The binder covers a surface of a bacterial Cys-tRNA(Pro)/Cys-tRNA(Cys) deacylase that is made largely of loops, with stretches of strand and helix among them. Exposed hydrophobic side chains lie there alongside charged and polar ones. Every structure and binding effect described here is computed, and however plausible, none has been measured.

Target sequence: MTSTPGLKFLEKQGVAVTLHPYDYDPSADAVGLQAAEALGTDPALTLKTLMVEVDGKPACVVLPSDRQLSMKKVAAAFGGKSAAMMLPAKAEKLTGYRVGGISPFGQKKPVPTVMEESPLAAPKVWINAGARGLLLGIAPGDALRVLGAKAASVLA

Starting design, a 91-residue minibinder: MKVEELFEELKEVIEEKKDFKSFEERKKEIKEYFYDIDFEDYGASFMKVEDLSEDEFFIRIRAQGDDNDLYDFIFKRKGNKVDVEVKKYEN

The predicted pose of the binder on its target:
């Protein structure tokens, strides 16, 4: 059984989650959509975790895997003026995860987190558990609470 | 962020590792690393991977935008390490 910092974090918080392993194929045409196809989950409810910098400060955004961020909206959601994607090596160093397996949960250096608001009305969302080929299912309200995250509109 | 910033980092990450067991195994690791990056989130597109010889292969990435410039990451075995050259092909 794979144990990740994110799963340990959620266990300590007493949050119920389901585990959803899948066969990770790094050569897939649409790596970001691979999990939803393999698991048969709704792509709009299968979320990805992107690390960004807002006015030079690290931040975390969780959003549907079939969508892209508006950097203008991201900056506004964090009360800043500009935002950009964090470079992969910095994201790995800061979070303690590998790209393709970054979780918002249990990151090595916690940072402010925003969750895109559109999937939050659903009873369940799927988020990377902190390893390639492993998603966890969680109620959005539980995710917001344990991350101390706020909901905002951040999609392009 | 400019795609060249991302590409400089990728080159540095690949060149940092030395003393791999075999070039075949290192090549697989490099390909997986590039596949793990969702280039669409960075304004780029993964185009292809192609072997040139037993000791050399390349990965082609396209920068999204008006020019759609192509960049080749050329990986060459140099003893116990891999040298990376990034070549830009302007439209």
């Amino acid at each position: 059984m794979t144990s990740t910092p994110g799963l340990k974090f959620l266990e300590k918080q007493g949050v119920a989650v389901t585990l959803h392993p899948y066969d990770y194929d790094p050569s897939a045409d649409a790596v970001g959509l691979q999990a939803a196809e393999a698991l048969g989950t709704d792509p709009a409810l299968t979320l990805k975790t992107l690390m960004v910098e807002v006015d030079g400060k690290p931040a975390c955004v969780v959003l549907p895997s079939d969508r892209q961020l508006s950097m203008k909206k991201v900056a506004a959601a964090f009360g800043g003026k500009s935002a950009a994607m964090m470079l992969p090596a910095k994201a790995e160093k800061l979070t303690g995860y590998r790209v393709g397996g970054i979780s918002p949960f249990g990151q090595k250096k916690p940072v402010p987190t925003v969750m895109e608001e559109s999937p939050l009305a659903a009873p369940k969302v799927w988020i990377n558990a902190g390893a390639r080929g492993l998603l966890l299912g969680i109620a959005p309200g539980d995710a917001l609470r344990v991350l101390g995250a706020k909901a905002a509109s951040v999609l392009a | 962020m400019k795609v060249e910033e991302l590409f400089e980092e990728l080159k540095e990450v690949i060149e940092e590792k030395k003393d791999f067991k075999s070039f075949e195994e290192r090549k697989k690791e490099i390909k997986e690393y590039f596949y793990d990056i969702d280039f669409e989130d960075y304004g780029a597109s993964f185009m292809k991977v192609e072997d040139l010889s037993e000791d050399e292969f390349f990965i082609r990435i396209r920068a999204q935008g008006d020019d759609n410039d192509l960049y080749d990451f050329i990986f060459k075995r140099k003893g116990n390490k891999v040298d990376v050259e990034v070549k830009k092909y302007e439209n």

At the start, the binder's N-terminus and first helix lie along target residues Met85 to Ala89. Its second helix faces the target's Tyr24, Pro26, Ser27 and Arg132, and the loop after that helix reaches the target's Lys48, Leu50, Met85, Met86 and Pro88. Each design is made from the best one so far, the incumbent, and compared with it. All mutations are in the binder.

## E9D

E9D gives a far better predicted binder than the starting design. Glu9, in the binder's first helix, packs against the target's Leu87 and Ala89 and hydrogen bonds to the Ala89 backbone. Aspartate keeps the negative charge on a side chain one methylene shorter, and in this model it retains only the Leu87 contact. The contacts therefore do not explain the gain, although a shorter, less flexible side chain may be easier to accommodate. This design becomes the incumbent.

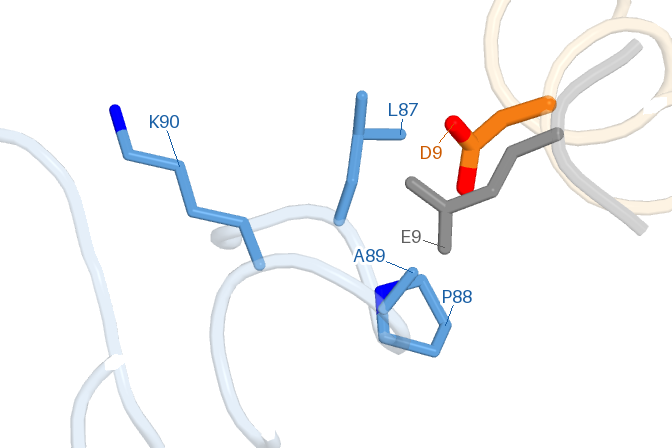
E9D near target Leu87, Pro88, Ala89 and Lys90, with the old side chain gray, the new one orange and the target's residues blue. In every panel, a dashed line is a polar contact in that particular model; a bond that most other predictions lack is treated as absent in the text.

## E29D

With E29D, the design is about as good a predicted binder as the incumbent. Position 29 is in the binder's second helix, and neither acid makes a lasting contact with the target, so the shortening probably has little to act on. Glu29 stays.

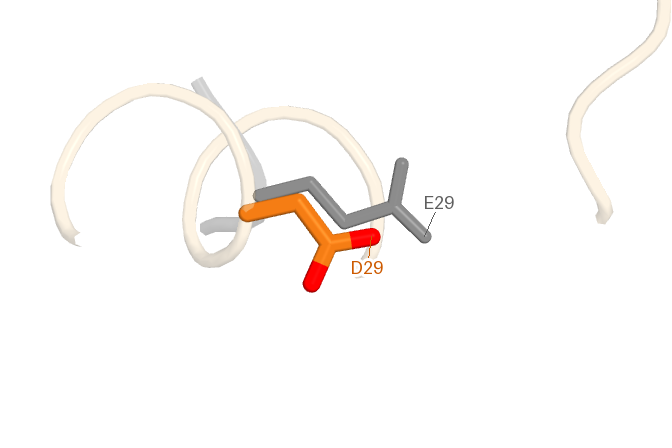
E29D, with no target residue close enough to be drawn.

## L10R+Y33M

L10R+Y33M is a far poorer predicted binder. In the incumbent, Leu10 of the first helix grazes the target's Pro88, and Tyr33 of the second rests on the target's Val99. The mutant has no reliable bound pose from which to read new contacts. A charge beside the nonpolar proline could be costly, as could losing the aromatic ring against the valine, but the two effects cannot be separated. Both mutations are dropped.

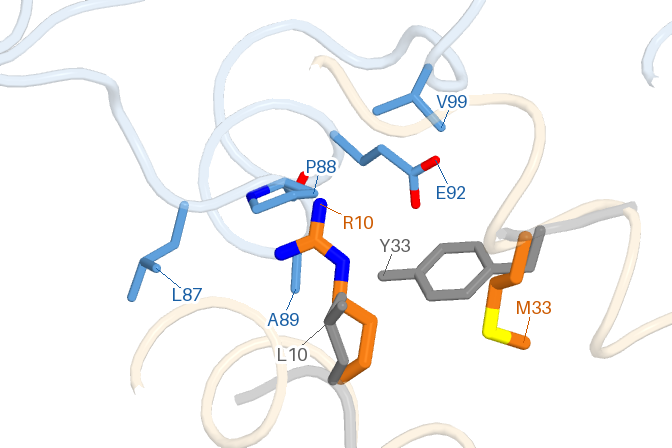
L10R+Y33M laid onto the incumbent's pose, with target Leu87, Pro88, Ala89, Glu92 and Val99.

## E40F

E40F makes the design a poorer predicted binder. Glu40, in the loop after the binder's second helix, only brushes the target's Gln68. Phe40 packs against that glutamine and hydrogen bonds to it through its own backbone, while binder Leu6 loses touch with target Leu87. A large hydrophobic ring may be a poor match for this polar edge of the site, despite the added contact. The incumbent keeps Glu40.

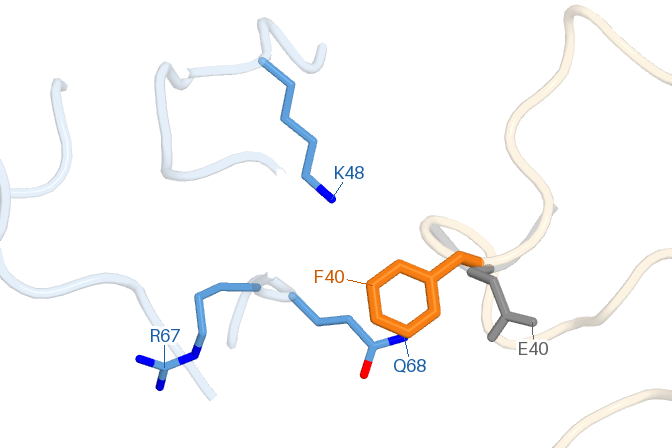
E40F with target Lys48, Arg67 and Gln68.

## D9R

The D9R design is a far poorer predicted binder. Arg9 packs on the target's Leu87 just as Asp9 does, so the contacts alone give no reason. Chemistry offers a possible one: the target's Ala89 lies near the start of a helix, where exposed backbone NH groups tend to suit an acid, and its Lys90 is close by. A preference for a short, negative side chain would fit aspartate, glutamate and arginine ranking in that order. Asp9 is retained.

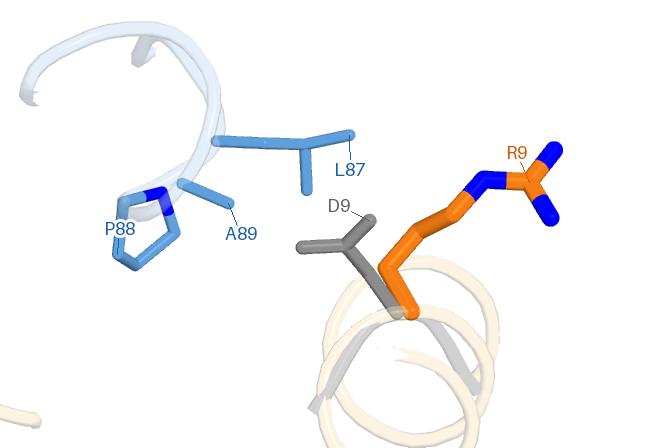
D9R with target Leu87, Pro88 and Ala89.

## N68G

N68G yields a poorer predicted binder. The binder's position 68 lies in a loop and has no persistent contact with the target as either asparagine or glycine. The interface does not account for the result; glycine may loosen the binder's own loop. The mutation is not kept.

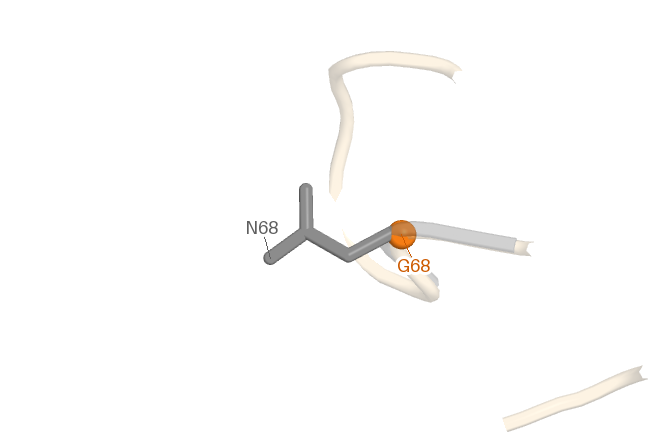
N68G, with no target residue near enough to show.

## L6I

With L6I, the design is a poorer predicted binder. Leu6, in the binder's first helix, packs on both Leu87 and Pro88 of the target. Ile6 reaches only Leu87, and binder Met1 also comes away from target Met85. Isoleucine is just as hydrophobic but branches closer to the backbone, so the loss likely reflects shape and reach. Leu6 remains.

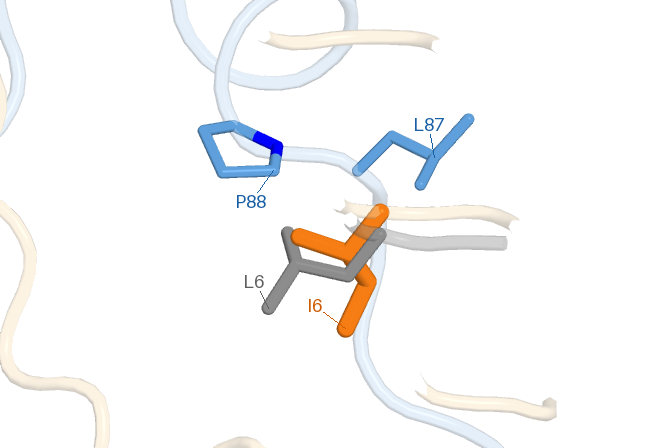
L6I against target Leu87 and Pro88.

## D41S

D41S produces a better predicted binder. Asp41, in the loop after the binder's second helix, forms a salt bridge with the target's Lys48 and packs on Leu50. Ser41 instead hydrogen bonds to the target's Gln68, through both side chain and backbone, and packs on Met85.

The change spreads. Binder Asp38 takes over the salt bridge to Lys48, Glu32 gains one to target Arg132, and Asp36 settles against target Gly100, while Ile37 leaves target Pro88. A small neutral residue may sit more comfortably than a carboxylate among these hydrophobic neighbours, particularly when another acid can pair with the lysine. The new incumbent carries E9D+D41S.

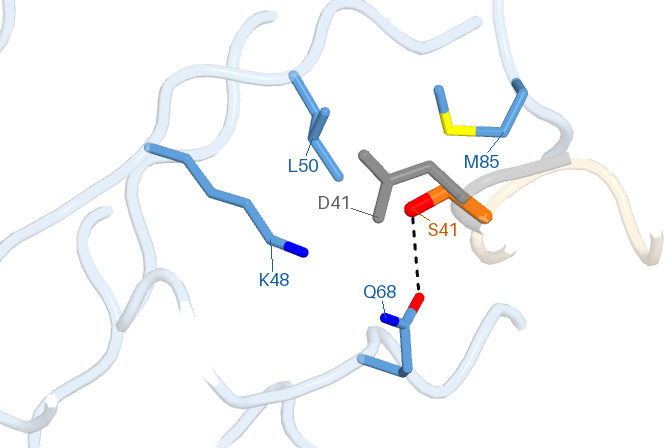
D41S with target Lys48, Leu50, Gln68 and Met85.

## D38N+Y42S

The combination D38N+Y42S is a far poorer predicted binder. Both positions are in the same binder loop as Ser41. Asp38 supplies the salt bridge to target Lys48, while Tyr42 lies across target Met85, Met86 and Pro88 and hydrogen bonds to the Met86 backbone. Asparagine lacks the charge, serine lacks the ring, and no dependable pose emerges. Either loss, or both, could be responsible, and neither mutation is carried forward.

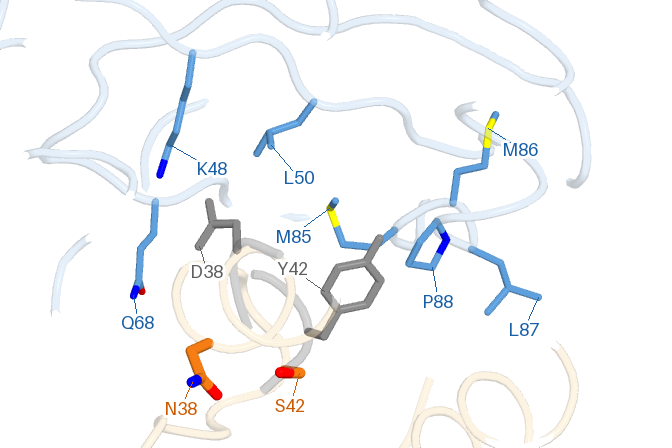
D38N+Y42S with target Lys48, Leu50, Gln68 and Met85 through Pro88.

## S41Y

S41Y turns the incumbent into a far poorer predicted binder. Where Ser41 meets only the target's Gln68 and Met85, Tyr41 packs on Leu50, Gln68, Met71 and Met85 and hydrogen bonds to Gln68 and the Leu69 backbone. Binder Val13 and Ile37 also pick up target Ala89 and Pro88, respectively.

However, the backbone hydrogen bond from position 41 to Gln68 disappears, as does the salt bridge between binder Asp38 and target Lys48. The bulky ring may gain its contacts by pushing the loop out of a more favourable arrangement. Ser41 stays.

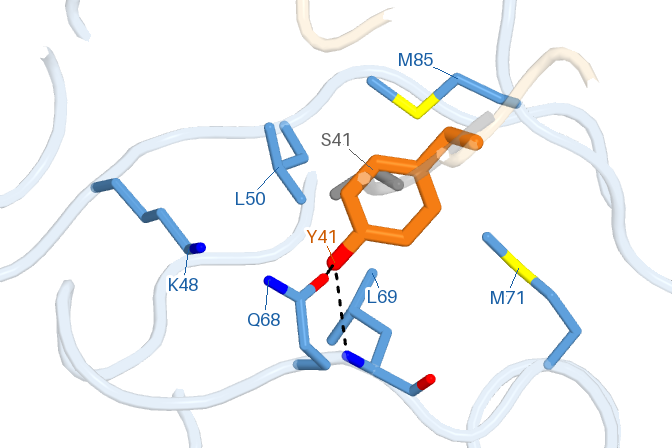
S41Y with target Lys48, Leu50, Gln68, Leu69, Met71 and Met85.

## Y35N+E40P

Y35N+E40P is a comparable predicted binder to the incumbent. Tyr35, in the binder's second helix, packs on the target's Pro26 and Ser27. Asn35 still touches Pro26, hydrogen bonds to its backbone and contacts Val31 in place of Ser27. In the binder's loop, Pro40 skims target Gln68 as Glu40 does. Both mutations could be neutral, or their effects could cancel. The incumbent is unchanged.

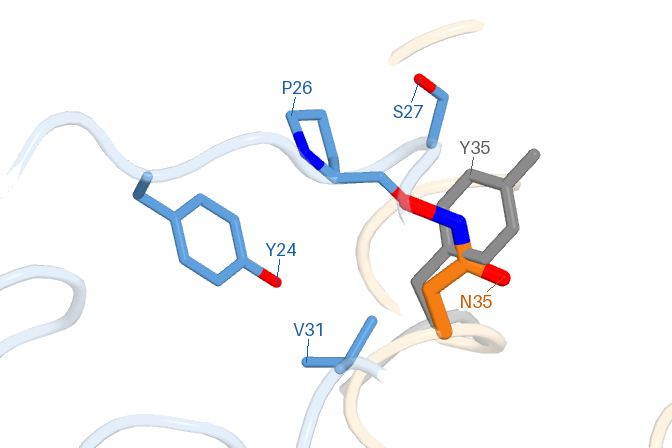
The Y35N mutation of this pair, with target Tyr24, Pro26, Ser27 and Val31.

## Y35N

On its own, Y35N is neither a better nor a poorer predicted binder. Asn35 again hydrogen bonds to the backbone of target Pro26 and packs on Pro26 and Val31. Elsewhere, binder Glu32 packs on target Arg132, and Ile37 on target Pro88. The small amide's hydrogen bond may make up for the missing ring. The result also suggests that E40P has little effect in the preceding pair. Tyr35 is kept.

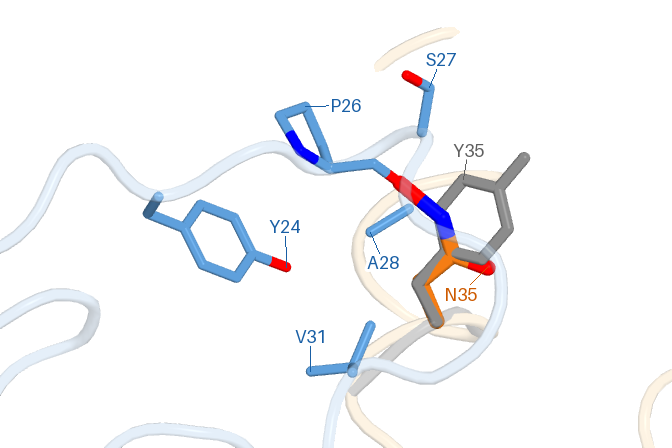
Y35N with target Tyr24, Pro26, Ser27, Ala28 and Val31.

## V13I+M47I

V13I+M47I gives a better predicted binder. Val13, in the binder's first helix, is only just in reach of the target's Ala89, whereas the longer Ile13 packs on both Pro88 and Ala89. Position 47, in the binder's first strand, makes no stable target contact before or after. Binder Leu10 now packs on Pro88 too, and Tyr33 touches and hydrogen bonds to target Glu92, although Leu6 gives up target Leu87.

Fuller hydrophobic coverage of Pro88 is a plausible explanation, but Ile47 could contribute through the binder's fold, and neither mutation is tested alone. Both join E9D+D41S in the incumbent.

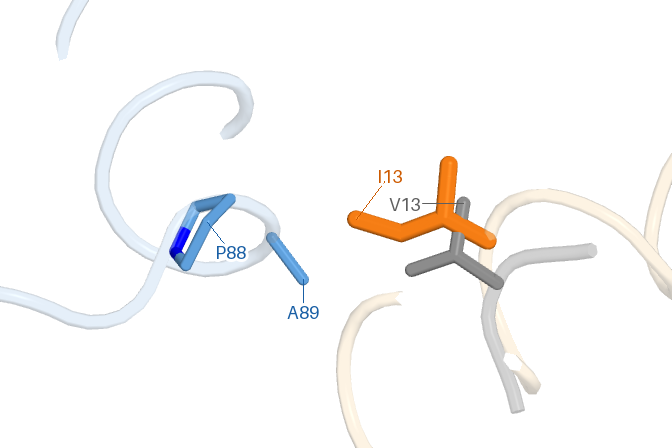
The V13I mutation of this pair, against target Pro88 and Ala89.

## D36H+I37S

With D36H+I37S, the design is a far poorer predicted binder. Asp36, at the end of the binder's second helix, hydrogen bonds to the target's Tyr24, forms a salt bridge with Arg132 and packs on Val99 and Gly100. The adjoining Ile37 lies against target Pro88 and Val99. The mutations remove a negative charge and a hydrophobic side chain together, and the model finds no convincing pose. How the cost divides between them is unknown, and both are discarded.

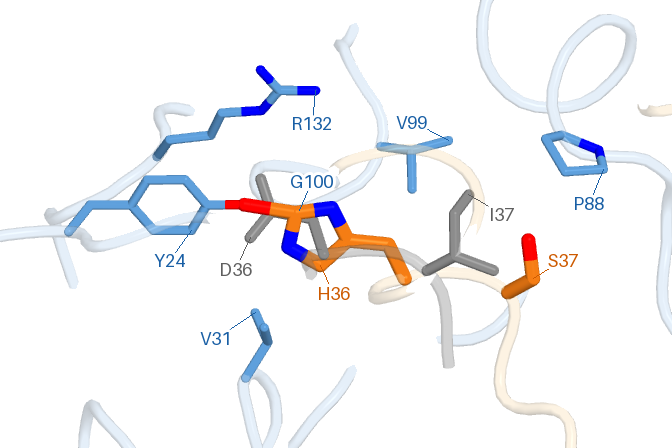
D36H+I37S with target Tyr24, Val31, Pro88, Val99, Gly100 and Arg132.

## S41Y with Ile13 and Ile47

S41Y, made in the incumbent that now carries V13I+M47I, is again a far poorer predicted binder. Ser41 hydrogen bonds to the target's Gln68 and packs on Met85, while the tyrosine design this time has no trustworthy pose. The same outcome in both backgrounds supports the inference that this loop position needs a small residue. Ser41 is retained.

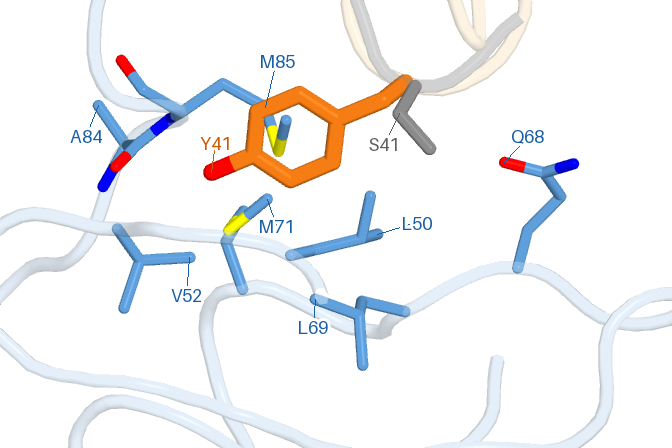
S41Y laid onto the incumbent's pose, with target Leu50, Val52, Gln68, Leu69, Met71, Ala84 and Met85.

## M1Y

M1Y makes a far poorer predicted binder. Met1, at the binder's N-terminus, packs on the target's Met85 and Leu87. Tyr1 keeps both contacts and adds a hydrogen bond to the Met85 backbone, while binder Leu6 regains target Leu87 and Asp36 packs on target Arg132. These gains leave the decline unexplained, though flexible methionine may fit this spot more easily than a rigid ring. Met1 stays.

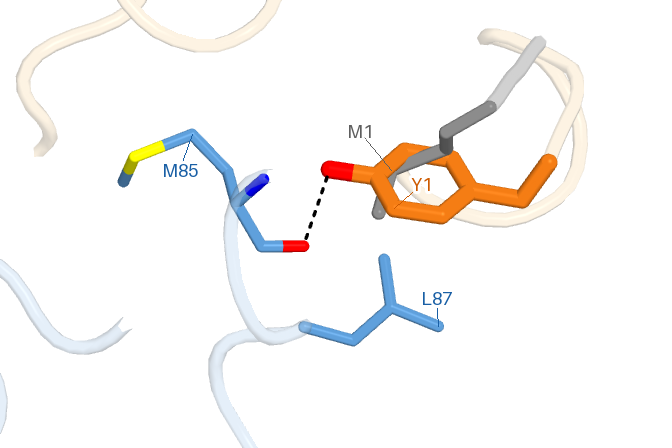
M1Y with target Met85 and Leu87.

## What the predictions favor

The best design carries E9D+V13I+D41S+M47I. It is a far better predicted binder than the starting design, and its interface is modelled with confidence.

Final sequence: MKVEELFEDLKEIIEEKKDFKSFEERKKEIKEYFYDIDFESYGASFIKVEDLSEDEFFIRIRAQGDDNDLYDFIFKRKGNKVDVEVKKYEN

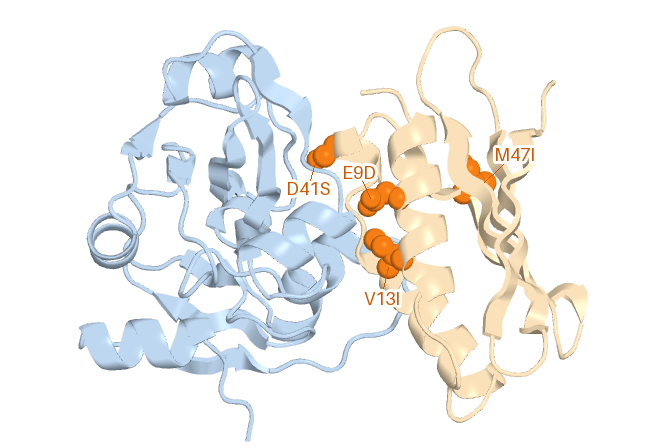
The whole final complex, with the target pale blue, the binder pale orange and the side chains that differ from the start as orange spheres.

The predictions favor close hydrophobic coverage of the target's Met85 to Ala89. Binder Met1 lies on Met85 and Leu87, and Leu6, Leu10, Ile13, Ile37 and Tyr42 gather around Pro88, with Tyr42 also bonding to the Met86 backbone. Position 9 does best with a short acid: in the final model, Asp9 packs on Leu87 and Ala89 and hydrogen bonds to the Ala89 backbone.

Around that patch, binder acids meet the target's positive charges, with Glu32 and Asp36 at Arg132 and Asp38 at Lys48. Binder Tyr33 spans target Glu92 and Val99. Position 41 favors a small, neutral hydrogen-bonding side chain facing target Gln68, while position 35 accepts either tyrosine or asparagine against target Pro26.

The changes to avoid are tyrosine at binder positions 1 and 41, phenylalanine at 40, arginine at 9, isoleucine at 6 and glycine at 68. L10R+Y33M, D38N+Y42S and D36H+I37S are strongly disfavored too, though only as pairs. Extra contacts alone are a poor guide on this surface, since each aromatic ring introduced adds some in at least one model and still weakens predicted binding.